The target was a co-chaperone DjlA N-terminal domain-containing protein from Bacteroidota.

Target sequence: MTDKERLYEHMGELIYAIAMADGKIQKEEQDAIDEILKNHKWASNIKWSFDYEKEHHHTVREVYHKVMSYCIAHGPSEEYVEFVDVMIRVADASNGIDEDEYALINEFSYKLSEHFQGDLDKLH

Starting antibody Fv, numbered sequentially along each chain: VH: QVQLVQSGAEVKKPGASVKVSCKASGYTLKLGVLNWMRQAPGQGLEWMGWILLNSGTTTYADKFQGRVTFTLDTSISTAYMELSRLRSDDTAVYYCARGTSVIGIGDPLPIWGQGTLVTVSS VL: DVVMTQSPLSLPVTLGQPASISCRSSQSLLLTDDVNLLHWYLQKPGQSPQLLIYEASNRFSGVPDRFSGSGSGTDFTLKISRVEAEDVGVYYCMQAPHLRHTFGQGTKLEIK

In silico complex, binder last:
Amino acid sequence: MTDKERLYEHMGELIYAIAMADGKIQKEEQDAIDEILKNHKWASNIKWSFDYEKEHHHTVREVYHKVMSYCIAHGPSEEYVEFVDVMIRVADASNGIDEDEYALINEFSYKLSEHFQGDLDKLH
Amino acid sequence: QVQLVQSGAEVKKPGASVKVSCKASGYTLKLGVLNWMRQAPGQGLEWMGWILLNSGTTTYADKFQGRVTFTLDTSISTAYMELSRLRSDDTAVYYCARGTSVIGIGDPLPIWGQGTLVTVSS
Amino acid sequence: DVVMTQSPLSLPVTLGQPASISCRSSQSLLLTDDVNLLHWYLQKPGQSPQLLIYEASNRFSGVPDRFSGSGSGTDFTLKISRVEAEDVGVYYCMQAPHLRHTFGQGTKLEIK
């Protein structure tokens, strides 16, 4: 499995965590996920990991911490910007982003910004 | 140095729309979060929303939902704020501002445009 | 939305004297751990706002050390140890851990 394949499996995990923040996946969130996957180069990896997490009932916090630990261990990636964007799009799909979803997204973006401040500046 | 340069002052009638531009110099508008604020004469700052620069995904304050649209033209490093169905209480200076990180949605805002006065009067 | 309440709204001060500005929020501004996403700005007459303090207590680059911030959760304070003429303007606190960011009403600092 390539580094890109594993990276986008973690995107699927993040989508799961956000969609399940209130305990179930709303139809509007599922429609947003389907749109994100439409014509996405890594859609199969994203969908596989999302379905795996859904089937195995891990807690939202467990999934979030797993992904955060991976990102910190593997350094900065341009795809982290996409991760934040995808989380926002899924969270906004059903009557806008709720505070629990926003808190997860904000924490993710903050921790990566803090940890990689120097390296992320190079992406400008 | 990173700068945000905004379009010039505008005078509009009630019911019209206004489109304010915010052009980046010293970098390209590809990554990060751009915020829009306004300030009515003699009043405080009011947050209007933000836009993710990588994709154009937006979040708007409830007060402006349905009347405001943020857009990007990355080919010319320019963001836009359009406010429709203007009222006299939309008279304000409009600002764009951003942080220094590429992903921080709760970032402080060290980089501000110079502001654009929009006057709405009949 | 989170309500940010500043006091005082008008702050006349004698040059060289200390100044203190309070900012209270209707909800906690802790993001995680000990991080408070509460930022302070100064808007000098005729200018755009400028960042002074970020995350409650960190001075932004180039901000003199006579400025300090403190507080956690819902109660925050900006202090100026010795006010100078260049400190005149309106001070705003802004919260960012909640989706719809909000500013305080502003505190106008004047030399008396």
């Amino acid at each position: 499995m390539t580094d890109k394949e594993r990276l986008y499996e973690h995107m699927g995990e993040l989508i799961y965590a956000i969609a399940m923040a209130d305990g179930k996946i709303q139809k509007e969130e599922q429609d947003a996920i389907d749109e994100i996957l439409k014509n996405h180069k890594w859609a199969s990896n994203i969908k596989w990991s999302f379905d795996y997490e859904k089937e195995h009932h891990h807690t939202v916090r467990e999934v979030y911490h797993k992904v955060m630990s991976y990102c910190i261990a593997h350094g900065p990636s341009e795809e982290y910007v996409e991760f934040v964007d995808v989380m926002i799009r899924v969270a906004d799909a059903s009557n806008g982003i709720d505070e629990d979803e926003y808190a997860l997204i904000n924490e993710f973006s903050y921790k990566l910004s803090e940890h990689f401040q120097g390296d992320l500046d190079k992406l400008h | 140095q990173v700068q945000l340069v905004q379009s010039g002052a505008e005078v509009k009638k009630p019911g019209a729309s206004v489109k304010v531009s915010c052009k980046a110099s010293g970098y390209t508008l590809k990554l990060g979060v751009l915020n829009w604020m306004r300030q009515a004469p003699g009043q405080g700052l009011e947050w209007m929303g933000w836009i993710l620069l990588n994709s154009g995904t937006t979040t708007y304050a409830d007060k402006f939902q349905g009347r405001v649209t943020f857009t990007l033209d990355t080919s010319i490093s320019t963001a836009y704020m359009e406010l429709s169905r203007l009222r006299s209480d939309d008279t304000a200076v409009y600002y764009c501002a951003r942080g220094t990180s590429v992903i921080g949605i709760g970032d402080p805002l060290p980089i501000w445009g110079q502001g654009t006065l929009v006057t709405v009067s009949s | 939305d989170v309500v940010m309440t500043q006091s005082p709204l008008s702050l006349p001060v004698t040059l060289g004297q200390p100044a203190s500005i309070s900012c209270r929020s209707s909800q906690s501004l802790l993001l995680t751990d000990d991080v408070n996403l509460l930022h302070w700005y100064l808007q000098k007459p005729g200018q755009s706002p400028q960042l002074l303090i970020y995350e409650a207590s960190n001075r932004f680059s180039g901000v003199p050390d006579r400025f300090s911030g403190s507080g956690s959760g819902t109660d925050f304070t900006l202090k100026i140890s010795r006010v100078e003429a260049e400190d005149v303007g309106v001070y705003y606190c802004m919260q960012a851990p909640h989706l719809r960011h909000t500013f305080g009403q502003g505190t106008k600092l004047e030399i008396k």

Nothing was measured in a lab: every structure and every effect on binding here is a model's prediction.

## Design 1: VH V102M

Following VH V102M, in CDR-H3, the target was predicted to be bound worse than by the starting design, the first baseline. Valine had rested against target Val81, and methionine kept that contact while reaching target Leu123. The extra reach did not explain the loss, though holding a flexible side chain still may have carried a cost.

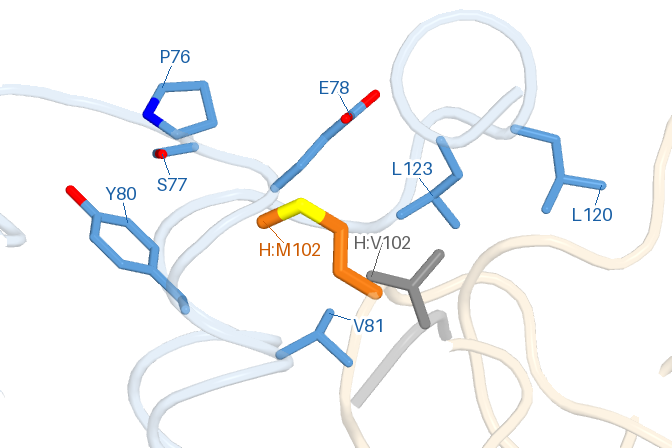
VH V102M near target Val81 and Leu123, with the old side chain gray, the new one orange and target residues blue. Throughout, dashed lines are the polar contacts of just the one model drawn; a bond that most other predictions lack is treated as absent in the text.

## Design 2: VH N54R

Per the model, binding moved upward after VH N54R, and this CDR-H2 edit joined the baseline. Asparagine had leaned on target Val81. Arginine also met target Glu82 and formed a salt bridge with Asp85, which lost its hydrogen bond to VH Thr57. Engaging this acidic patch directly from VH position 54 probably helped.

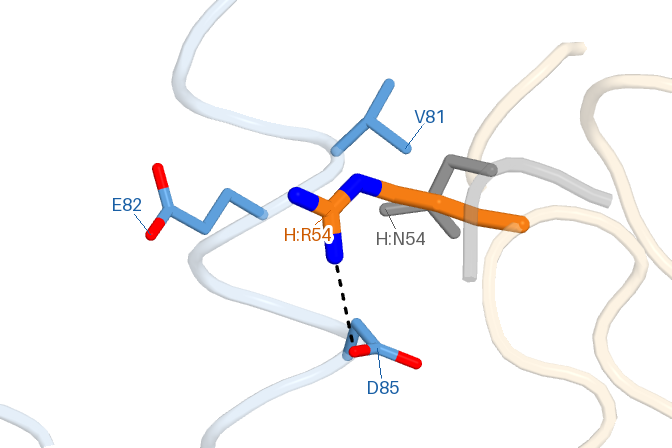
VH N54R beside target Val81, Glu82 and Asp85.

## Design 3: VL H98Y

Swapping in VL H98Y, in CDR-L3, left a far weaker predicted binder. Histidine's hydrogen bond to target Glu99 gave way to tyrosine packing against Glu99 and Ala103. Across the interface, VH Arg54 lost its salt bridge, so the damage may not have been purely local.

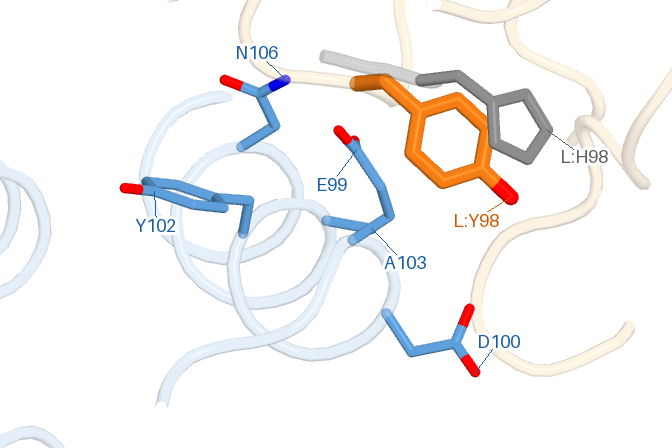
VL H98Y with target Glu99, Tyr102 and Ala103.

## Design 4: VH T57K

Once VH T57K was in CDR-H2, computed affinity was far lower. Threonine had sat against target Ile88, whereas lysine lay on target Asp92 and hydrogen-bonded to its backbone. The binder shifted, and VH Trp50 and Arg54 lost hold of target Ile88 and Val81, respectively. The long side chain seemed to buy its new bond at the price of hydrophobic packing.

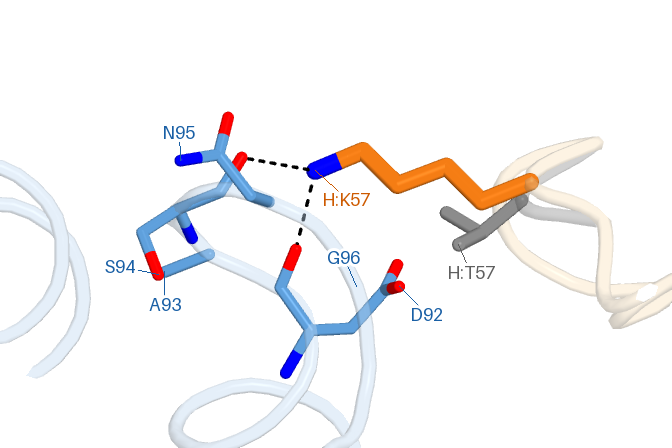
VH T57K near target Asp92, with the old binder laid onto the new pose.

## Design 5: VL P97R

Following VL P97R, the target was expected to be bound about as well as by the baseline, which kept its proline. That CDR-L3 residue had only grazed target Tyr102 and Asn106. Arginine made a backbone hydrogen bond to target Asn106, but VH Gly106 lost its own, suggesting an even trade.

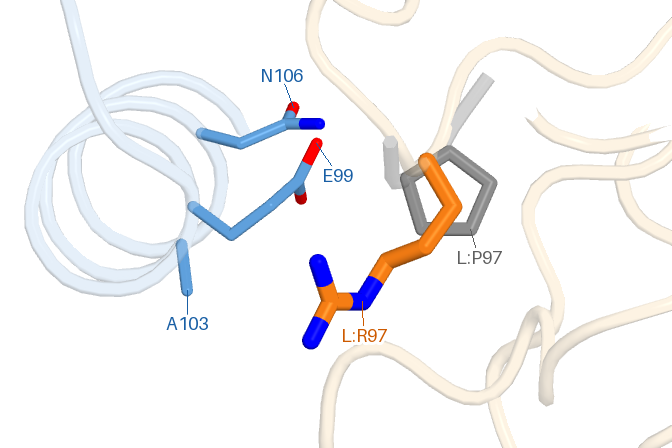
VL P97R alongside target Glu99, Ala103 and Asn106.

## Design 6: VL L37Y

Modelled binding moved sharply downward after VL L37Y, in CDR-L1. Leucine had just brushed target Asn106, and with tyrosine the binder could not be placed reliably. The ring may have been too bulky, but there were no trustworthy contacts to confirm it.

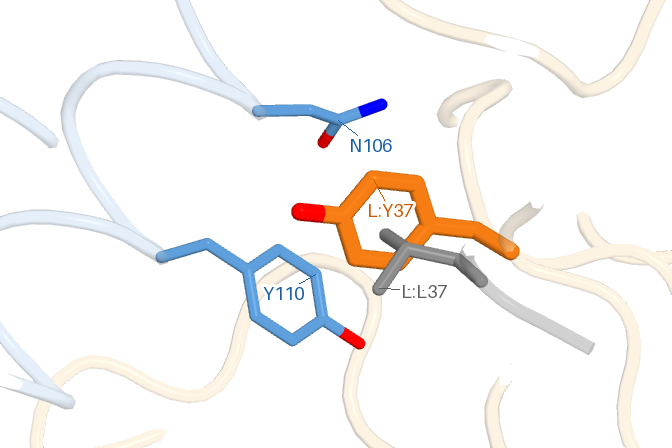
VL L37Y near target Asn106 and Tyr110.

## Design 7: VL T32Y

Swapping VL T32Y into CDR-L1 made for a weaker binder in the prediction. Threonine had touched target Glu107, and tyrosine added Arg61 and Ala103. The pose moved, however, and VH lost contacts with target Ile88, Val81 and Leu120. Those hydrophobic losses plausibly outweighed the local gains.

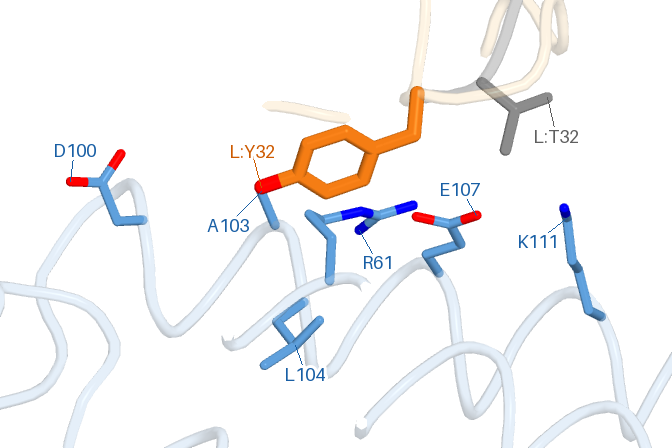
VL T32Y among target Arg61, Ala103 and Glu107.

## Design 8: VH R54T

Once VH R54T was in the sequence, predicted affinity was essentially unchanged, and arginine stayed. Threonine replaced the salt bridge to target Asp85 with a hydrogen bond and packing on the same residue. Both side chains engaged target Asp85 where asparagine had not, so that interaction probably mattered more than positive charge.

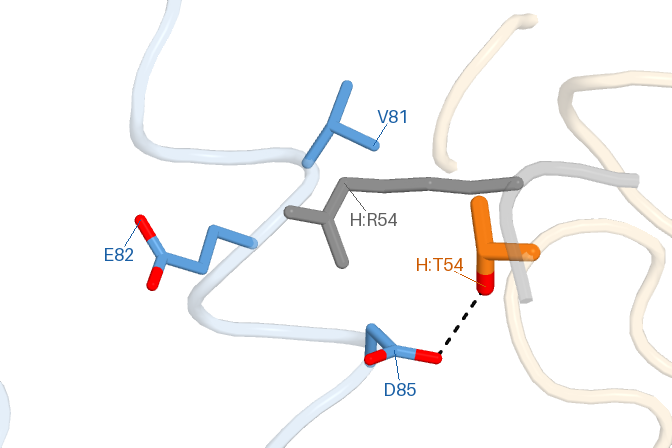
VH R54T beside target Val81, Glu82 and Asp85.

## Design 9: VL A96G

Following VL A96G, in CDR-L3, the model had the target bound about as well as before, and the baseline stood. Glycine preserved alanine's hydrogen bond to target Asn106. Because that bond came from the backbone, the methyl group was apparently dispensable.

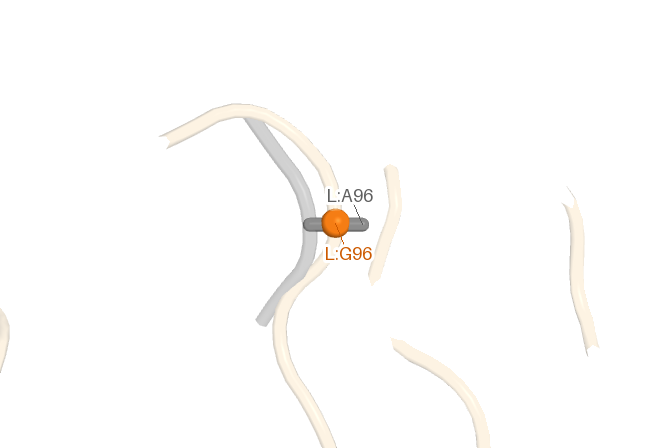
VL A96G, with no target residue close enough to draw.

## Design 10: VL A96T

Per the model, binding rose after VL A96T, and the edit was carried forward. The backbone still bonded to target Asn106 and now also to Tyr102, while VH Thr57 picked up target Asp92. Threonine's branched side chain may have acted indirectly, positioning the loop in a way alanine and glycine did not.

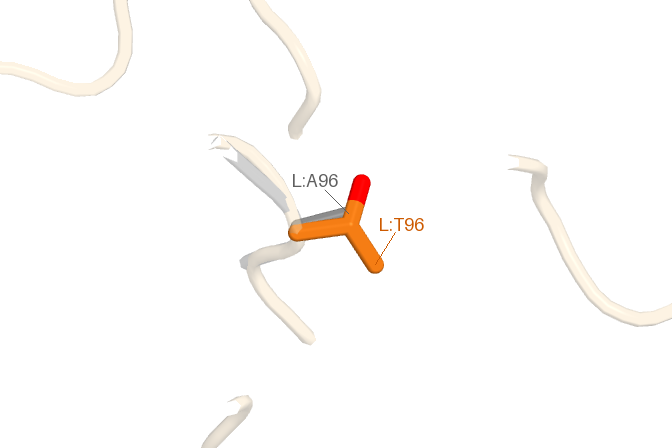
VL A96T, with no target residue within drawing distance.

## Design 11: VH I103Y

Swapping in VH I103Y left a roughly equal predicted binder, so isoleucine remained in CDR-H3. It had nestled among target Val81, Ser109, Leu112, Ser113 and Leu120. Tyrosine traded the two serines for target Tyr80 and Phe116 and hydrogen-bonded to the backbone of Ser77. Contacts elsewhere came and went, and this largely nonpolar patch seemed to accept either large side chain.

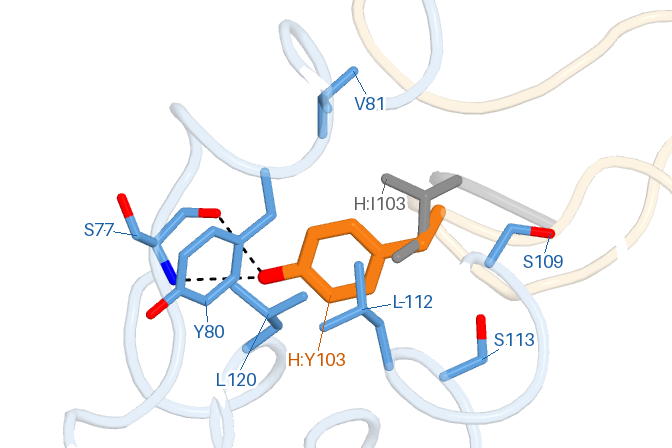
VH I103Y among target Ser77, Tyr80, Val81, Leu112 and Leu120.

## Design 12: VL H101V

With VL H101V in CDR-L3, computed affinity was about the same, and the edit was not kept. Histidine had only skimmed target Tyr102, and valine found no lasting partner. The position probably contributed little either way.

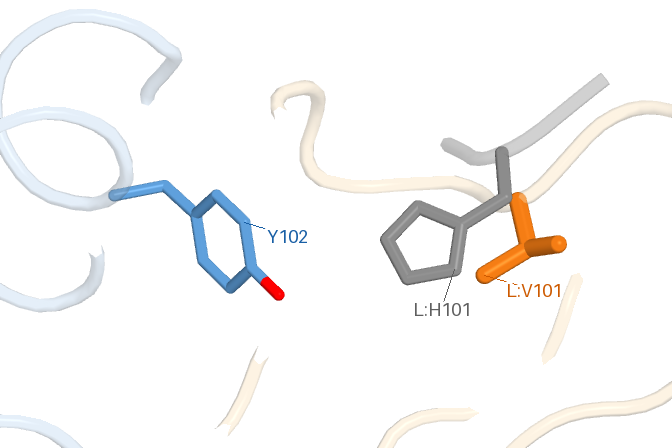
VL H101V next to target Tyr102.

## Design 13: VH G106Y

Following VH G106Y, in CDR-H3, the target was predicted to be bound less well than by the baseline. Glycine's backbone hydrogen bond to target Asn106 was replaced by packing on Ser109, Tyr110 and Ser113, and VH Val102 came off target Val81. Glycine's small size may have allowed a close backbone approach worth more than the ring's contacts.

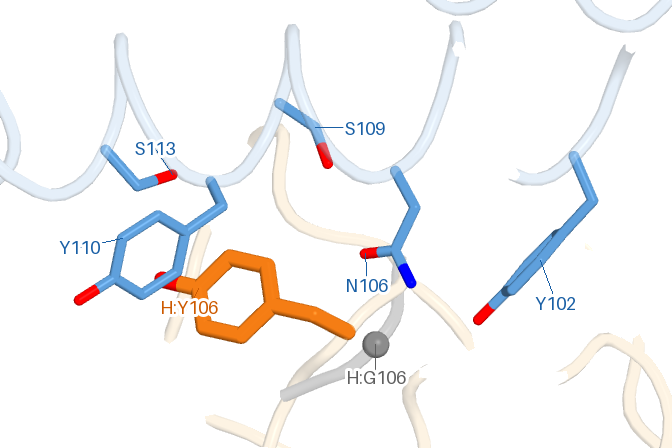
VH G106Y with target Asn106, Ser109, Tyr110 and Ser113.

## Design 14: VH G104R

Modelled binding moved upward after VH G104R, which entered the baseline. This CDR-H3 glycine had scarcely reached target Ser109 and Ser113. Arginine lay against target Tyr110 and Ser113 and hydrogen-bonded to the serine, while VH Ile103 and Ile105 both gained target Val84. A few other contacts slipped away, but filling this space with a long, polar-tipped side chain apparently more than compensated.

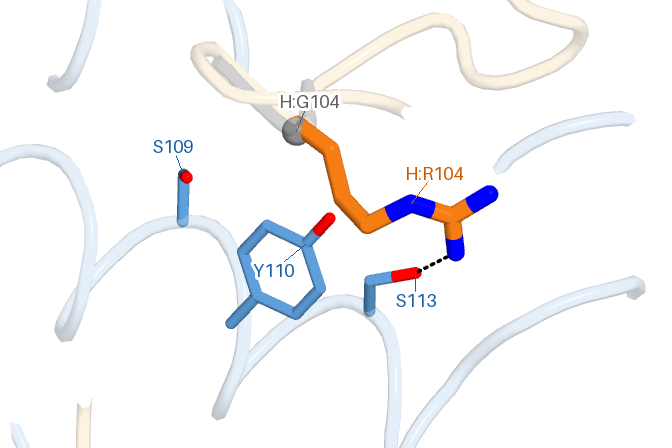
VH G104R against target Ser109, Tyr110 and Ser113.

## Design 15: VH L52A

Swapping in VH L52A gave a binder predicted to be about as good, and leucine stayed in CDR-H2. It had covered target Asp85 and Ile88, while alanine touched only Ile88. Keeping that hydrophobic contact may have been enough.

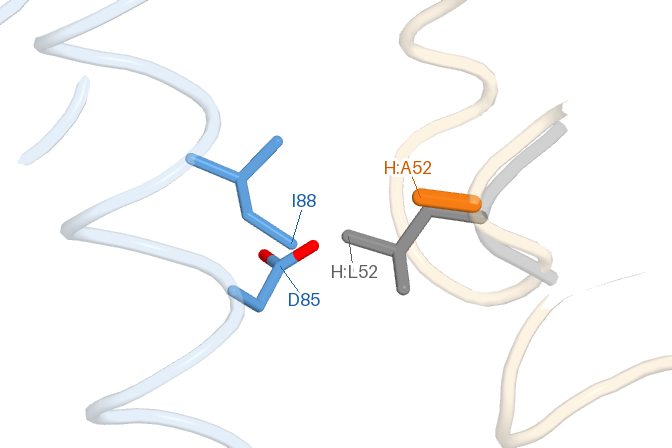
VH L52A near target Asp85 and Ile88.

## Design 16: VL H98Y

Once VL H98Y was placed in the updated baseline, predicted affinity was roughly unchanged, and histidine was retained. Tyrosine again exchanged the hydrogen bond to target Glu99 for packing, but without the losses elsewhere seen in design 3. The baseline had since acquired VL A96T + VH G104R, so the edit's cost seemed to depend on its background, although neither addition could be singled out.

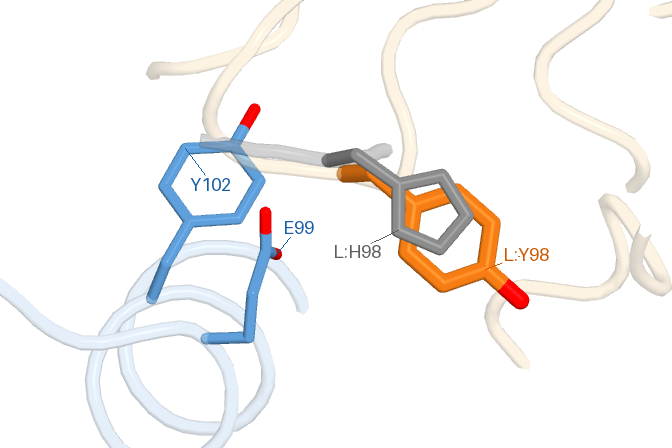
VL H98Y beside target Glu99 and Tyr102.

## What this target wants

The best design carried VH N54R + VH G104R + VL A96T. It was predicted to bind far better than the start, with a confidently modelled interface.

Its sequence: VH: QVQLVQSGAEVKKPGASVKVSCKASGYTLKLGVLNWMRQAPGQGLEWMGWILLRSGTTTYADKFQGRVTFTLDTSISTAYMELSRLRSDDTAVYYCARGTSVIRIGDPLPIWGQGTLVTVSS VL: DVVMTQSPLSLPVTLGQPASISCRSSQSLLLTDDVNLLHWYLQKPGQSPQLLIYEASNRFSGVPDRFSGSGSGTDFTLKISRVEAEDVGVYYCMQTPHLRHTFGQGTKLEIK

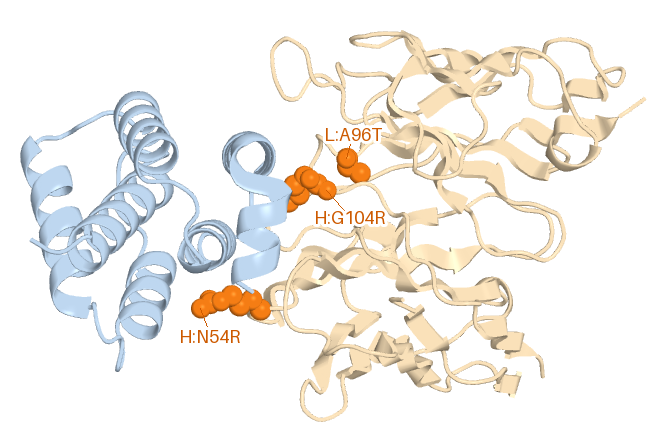
The whole final complex, with the target pale blue, the binder pale orange and the side chains that differ from the start as orange spheres.

The predictions favored a hydrophobic center built from CDR-H3. VH Val102, Ile103 and Ile105 together covered target Val81, Val84, Tyr102, Leu112 and Leu120, with VH Trp50 on target Ile88. VH position 103 took isoleucine or tyrosine, while position 102 did better with valine than methionine.

Around that center, they favored well-placed polar contacts: arginine or threonine at VH 54 for target Asp85, and arginine at VH 104 for target Tyr110 and Ser113. VL Thr96 and VH Gly106 held target Asn106 through their backbones, and histidine at VL 98 was the safer partner for target Glu99.

The edits to avoid, by these predictions, were lysine at VH 57 and tyrosine at VL 32, VL 37 or VH 106. A larger side chain often found new neighbors, but modelled binding still fell when it shifted the pose or displaced that glycine's backbone bond.